User: The target is the TY-Chap N-terminal domain-containing protein from Gordonia.

Target sequence: MTTEAYDDDFDGYDDQIAESWREFTADLAARLGDLRFGSFEFIDLAHPVGNREQLLIAFRANRAGRVRATVPKRALVGTRQPDWSQTQRTFEALDWRYLSRKDEYIREFGRRQLYQAAVQSITLLRGQWGVTHPSFLTLTDPISTVHPFSLTG

Starting minibinder: SSSEKDIKRLRIILKLPSGEEVELSTELHPKDVKSIPKAQLFVHEAAEILEENGLDKKKTLEEILEEIEKISPKLAKVMESYVDYVLSA

Reply: All structures and binding effects here are computed, not measured.

User: What does E48I+L75V do? The binder's Glu48 grazes the target's Pro48 and Val49, and its Leu75 brushes the target's Tyr13.

Reply: The pair is expected to hurt badly. No reliable bound arrangement emerges. Such light contacts don't explain that, though both new side chains branch near the backbone and may suit their helices less well.

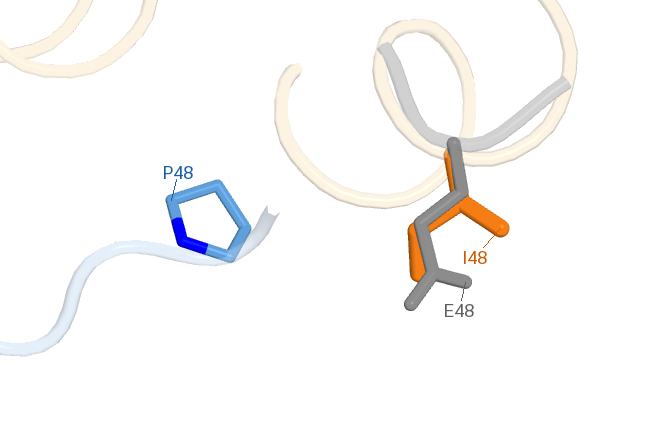
E48I overlaid on the parent's pose near the target's Pro48, with the old side chain gray, the new one orange and target residues blue. Dashes in these pictures mark polar contacts in a single prediction; the discussion ignores those that don't recur across predictions.

User: What about V33A? Val33, in the binder's first helix, rests against the target's Tyr13, Gln16 and Ile17, and its backbone hydrogen-bonds to Gln16.

Reply: This is expected to hurt greatly. The binder has no dependable placement, perhaps because alanine is too small to fill that patch.

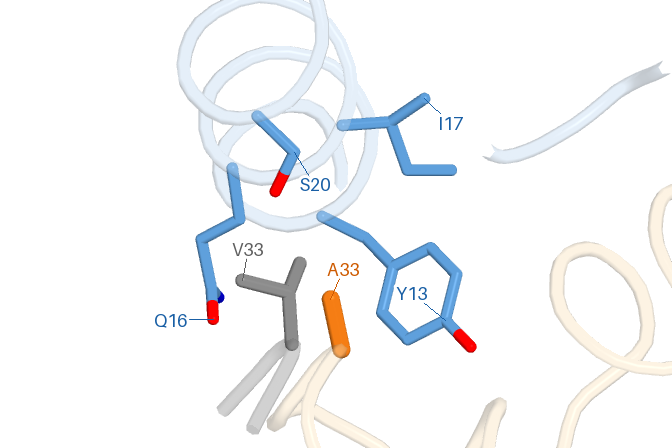
V33A beside the target's Tyr13, Gln16 and Ile17.

User: And V33M, at the same patch?

Reply: Methionine is also expected to hurt severely, again leaving the placement uncertain. With both smaller and longer side chains failing, the site probably prefers valine's compact, branched shape.

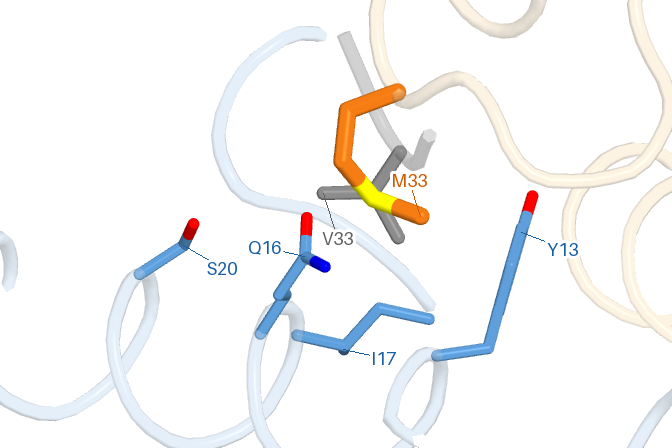
V33M near the target's Tyr13, Gln16 and Ile17.

User: How does Y85Q fare? Tyr85, in the binder's third helix, touches the target's Leu45 and hydrogen-bonds to the backbone of its Trp129.

Reply: It is expected to hurt a great deal. Gln85 gives up both interactions and lies against the target's Arg52 instead. Glutamine likely cannot replace the ring's broad packing surface.

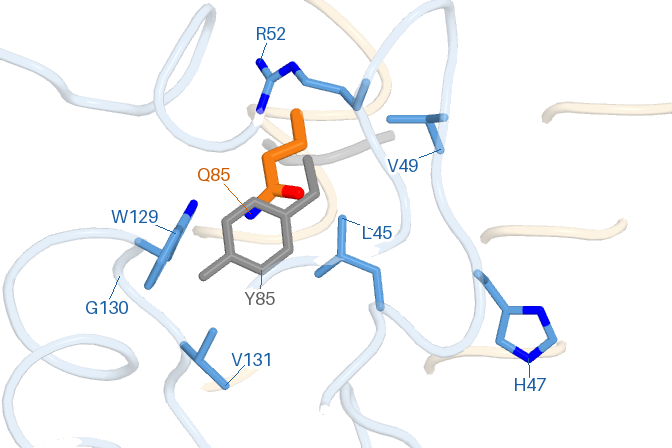
Y85Q among the target's Leu45, Arg52 and Trp129.

User: What about V33T+K77R? Val33 sits against the target's Tyr13, Gln16 and Ile17, while the binder's Lys77 has no lasting target contact.

Reply: Together they are expected to help, and both enter the parent sequence. Thr33 loses Ile17 but keeps the other contacts and adds a side-chain hydrogen bond to Gln16. Arg77 stays clear of the target. A hydroxyl on a valine-like shape plausibly suits this partly polar patch, though neither change is tested alone.

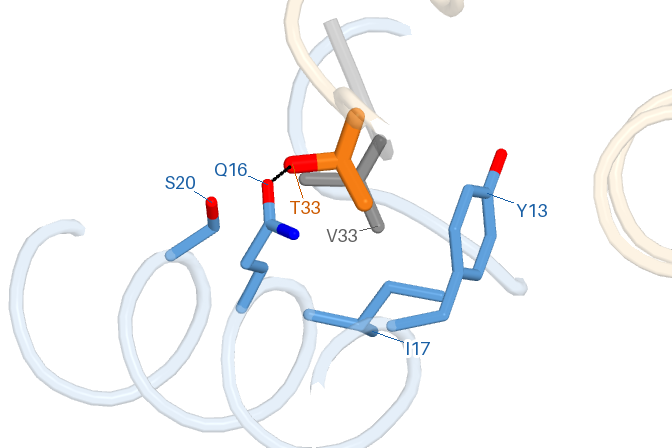
V33T with the target's Tyr13, Gln16 and Ile17.

User: What happens with Y82M? The binder's Tyr82, in the third helix, leans on the target's Phe136.

Reply: The change is expected to hurt considerably. Met82 still reaches Phe136, but a flexible chain probably supports that aromatic residue less well than a rigid ring does.

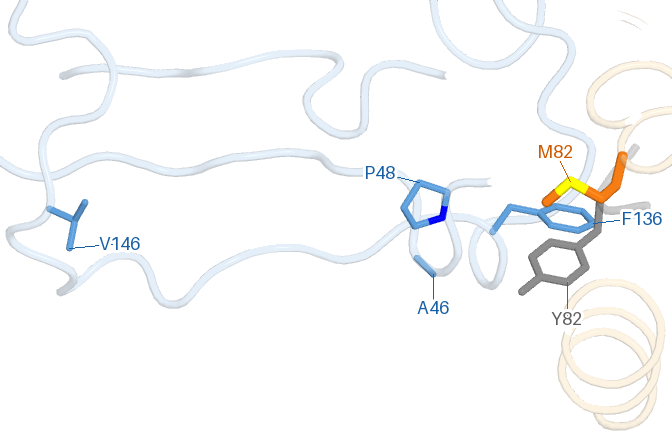
Y82M near the target's Pro48 and Phe136.

User: And E69K? Glu69, in the binder's second helix, makes no persistent contact with the target.

Reply: It is expected to make little difference, so the parent sequence stands. Lys69 also stays off the interface, presumably too far away for the reversed charge to matter.

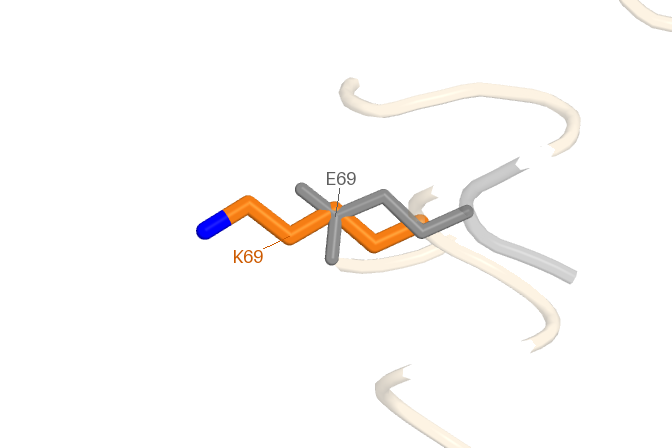
E69K, with no target residue close enough to draw.

User: What does L75E+S81D do? In the binder's third helix, Leu75 skims the target's Tyr13 and Ser81 hydrogen-bonds to its Thr132.

Reply: These are expected to hurt heavily. Glu75 still only skims Tyr13, and Asp81 touches Thr132 without the hydrogen bond. Added negative charge may suit this acidic target poorly, or losing leucine may loosen the binder's fold; the effects can't be separated.

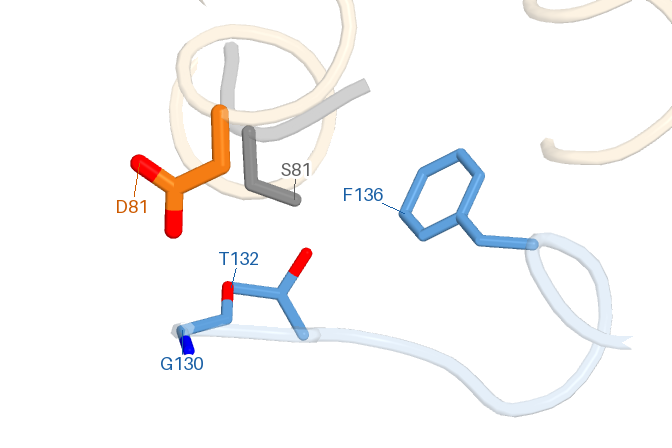
S81D beside the target's Gly130, Thr132 and Phe136.

User: How about H44Y? His44, in the binder's first helix, lightly touches the target's Pro48 and Val49.

Reply: No real effect is expected, and it is not kept. Tyr44 settles against the target's His47 and Val49, while the binder's Gln40 loses its hydrogen bonds to the target's Ser135. The gains and losses may cancel.

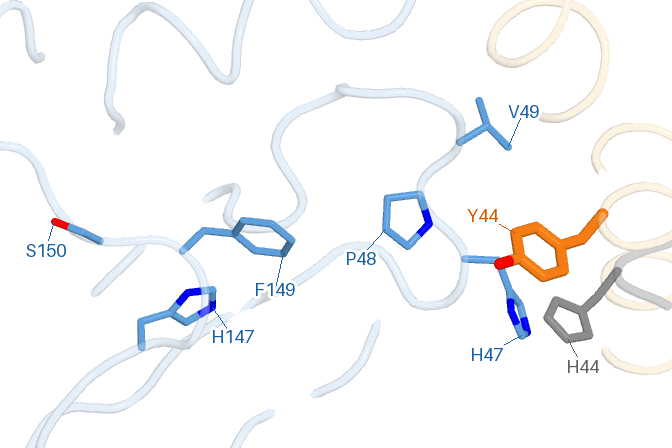
H44Y along the target's His47, Pro48 and Val49.

User: What about Q40L? Gln40, in the same helix, hydrogen-bonds to the side chain and backbone of the target's Ser135 and touches its Phe136.

Reply: This one is expected to help, and it joins the parent sequence. Leu40 contacts the target's His47 and Phe136. The binder's Pro37 now meets the target's Ser135, and its Tyr85 touches and hydrogen-bonds to the target's Val49. Nonpolar packing against the rings seems worth more than glutamine's hydrogen bonds, which must compete with water.

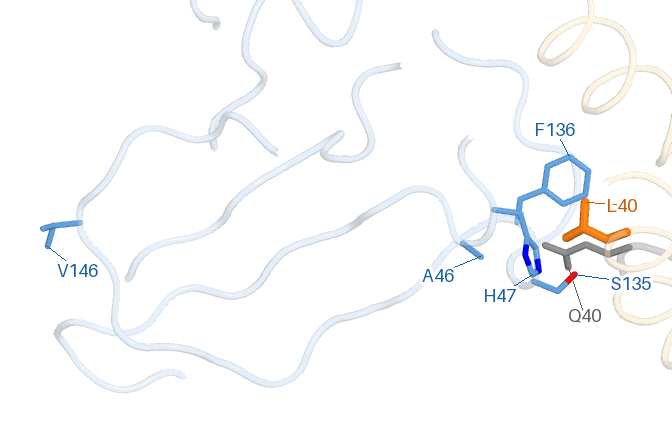
Q40L among the target's His47, Ser135 and Phe136.

User: And K31Y+Y85K? The binder's loop residue Lys31 bonds through its backbone to the target's Gln16. Tyr85 now lies against the target's Leu45, Pro48, Val49 and Arg52, hydrogen-bonding to the last two.

Reply: The combination is expected to hurt sharply. Tyr31 keeps the backbone bond and adds the target's Phe10. Lys85 holds Leu45 and reaches the target's Trp129, but leaves Pro48, Val49 and Arg52. Given Y85Q, the missing ring is the likelier cause.

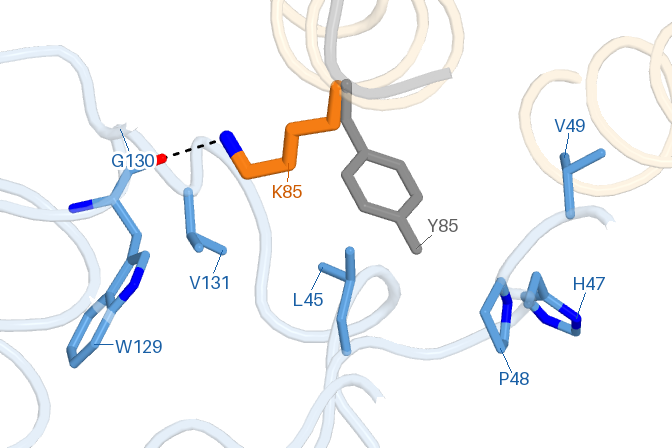
Y85K near the target's Leu45, Val49 and Trp129.

User: What about K31M, where lysine makes that backbone bond to Gln16?

Reply: Predicted binding stays about level, so Lys31 remains. Met31 makes the same bond, which suggests the side chain matters little here.

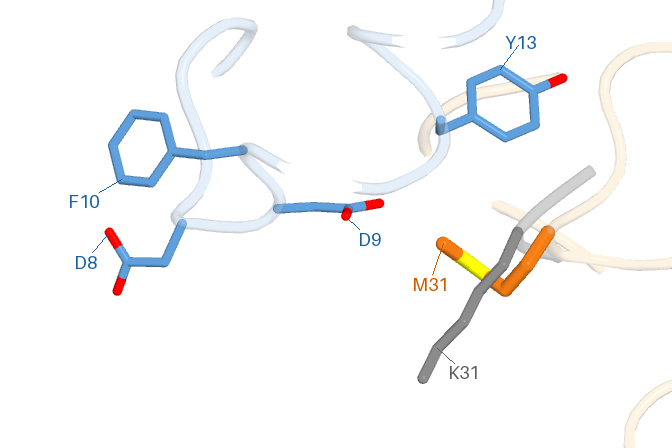
K31M near the target's Asp9, Phe10 and Tyr13.

User: How does H44Y fare in the current parent sequence, where His44 touches the target's His47?

Reply: Again it is expected to be roughly neutral, and His44 stays. Tyr44 adds the target's Val49, but the binder's Tyr85 slips off the target's Pro48, so the larger ring seems to bring no net gain.

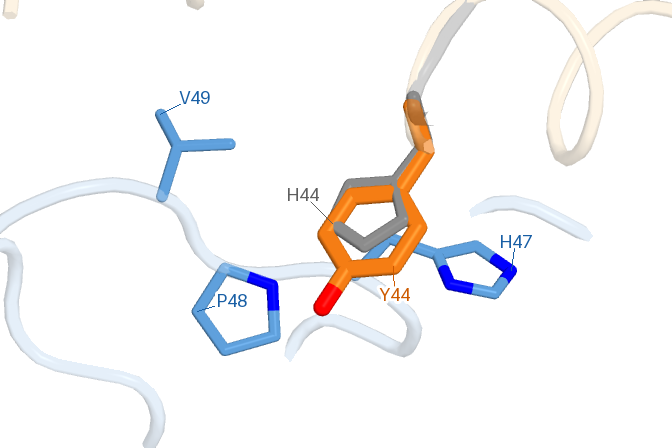
H44Y beside the target's His47, Pro48 and Val49.

User: What does V78F do? Val78, in the binder's third helix, touches the target's Phe136 and bonds through its backbone to the target's Thr132.

Reply: It is expected to hurt substantially. Phe78 keeps the bond but leaves Phe136 for the target's Tyr13, Ile17 and Thr132. The ring is probably too bulky for valine's niche.

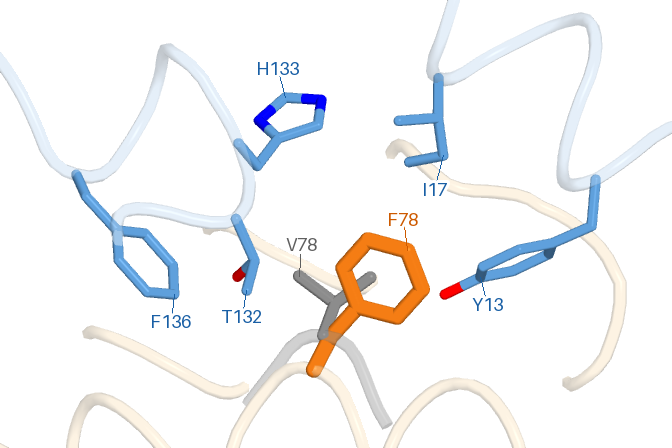
V78F among the target's Tyr13, Ile17, Thr132 and Phe136.

User: And L40F? Leu40 sits against the target's His47 and Phe136.

Reply: Phenylalanine is expected to hurt. It keeps both contacts and adds the target's Ala46 and Ser135, but the binder's Val78 loses Phe136 and its Tyr82 stops packing against His47. The ring may crowd out these neighbors.

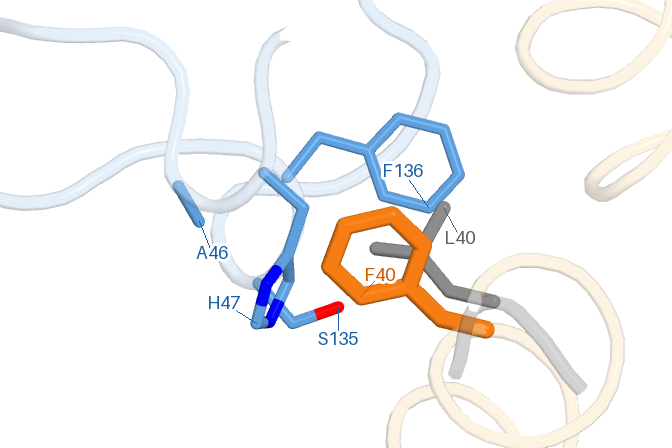
L40F with the target's Ala46, His47, Ser135 and Phe136.

User: What about H44N+S88A? His44 touches the target's His47, and Ser88, late in the binder's third helix, hydrogen-bonds to the target's Arg52 and, through its backbone, Thr79.

Reply: The two are expected to hurt markedly. Asn44 shifts to the target's Pro48, and Ala88 loses its bonds, just grazing the target's Gly78. The binder's Leu40 and Tyr82 also lose interactions with His47. Either the lost ring or the lost hydroxyl could be responsible.

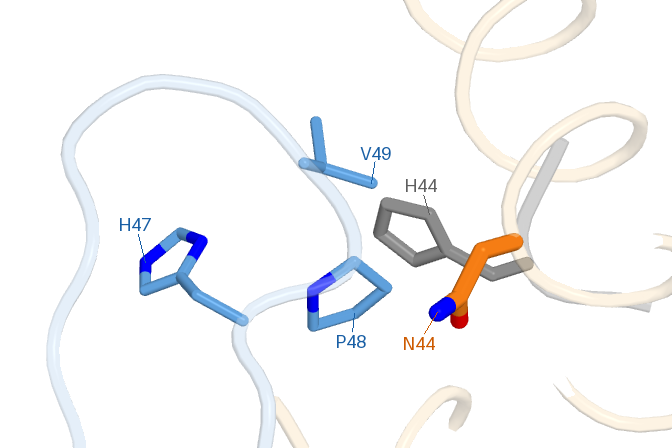
H44N near the target's His47, Pro48 and Val49.

User: How does L40A+Y85L do? Leu40 contacts the target's His47 and Phe136, and Tyr85 spans its Leu45, Pro48, Val49 and Arg52.

Reply: This pair is expected to hurt badly. Ala40 retains only Phe136 and Leu85 only Leu45, without tyrosine's hydrogen bonds. Both probably leave the target's loop undersupported, though their shares are unknown.

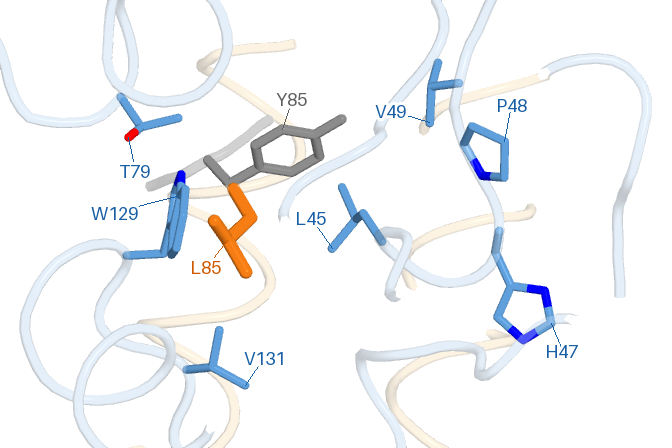
Y85L near the target's Leu45, Pro48 and Val49.

User: Which design is best overall?

Reply: The one carrying V33T+Q40L+K77R. It is predicted to bind far better than the starting design, with a confidently modelled interface.

Its sequence: SSSEKDIKRLRIILKLPSGEEVELSTELHPKDTKSIPKALLFVHEAAEILEENGLDKKKTLEEILEEIEKISPKLARVMESYVDYVLSA

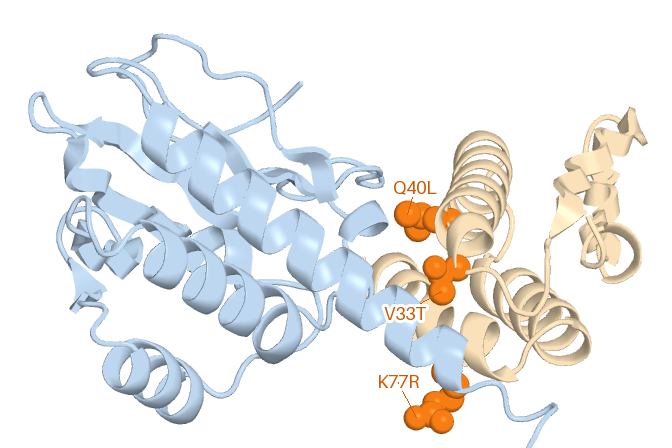
The whole final complex, with the target pale blue, the binder pale orange and side chains that differ from the start as orange spheres.

User: What does this target want from a binder?

Reply: The predictions favor closely fitted side chains on the binder's first and third helices. Around the target's His47 and Phe136, they favor a medium nonpolar residue, leucine, at binder position 40, a small valine at 78 and tyrosine at 82. Position 85 needs tyrosine's ring and hydrogen bonding along the target's loop from Leu45 to Arg52. Against the target's Tyr13 and Gln16, position 33 needs a compact, branched residue, with threonine in the best design.

Binder position 44 accepts histidine or tyrosine, and positions 31 and 69 tolerate the swaps tried. The binder's Glu48, Leu75, Ser81 and Ser88 are safest left alone, though the evidence comes only from paired changes. The predictions argue against alanine or methionine at 33, phenylalanine at 40 or 78, and giving up the ring at 82 or 85, even where a replacement makes new contacts.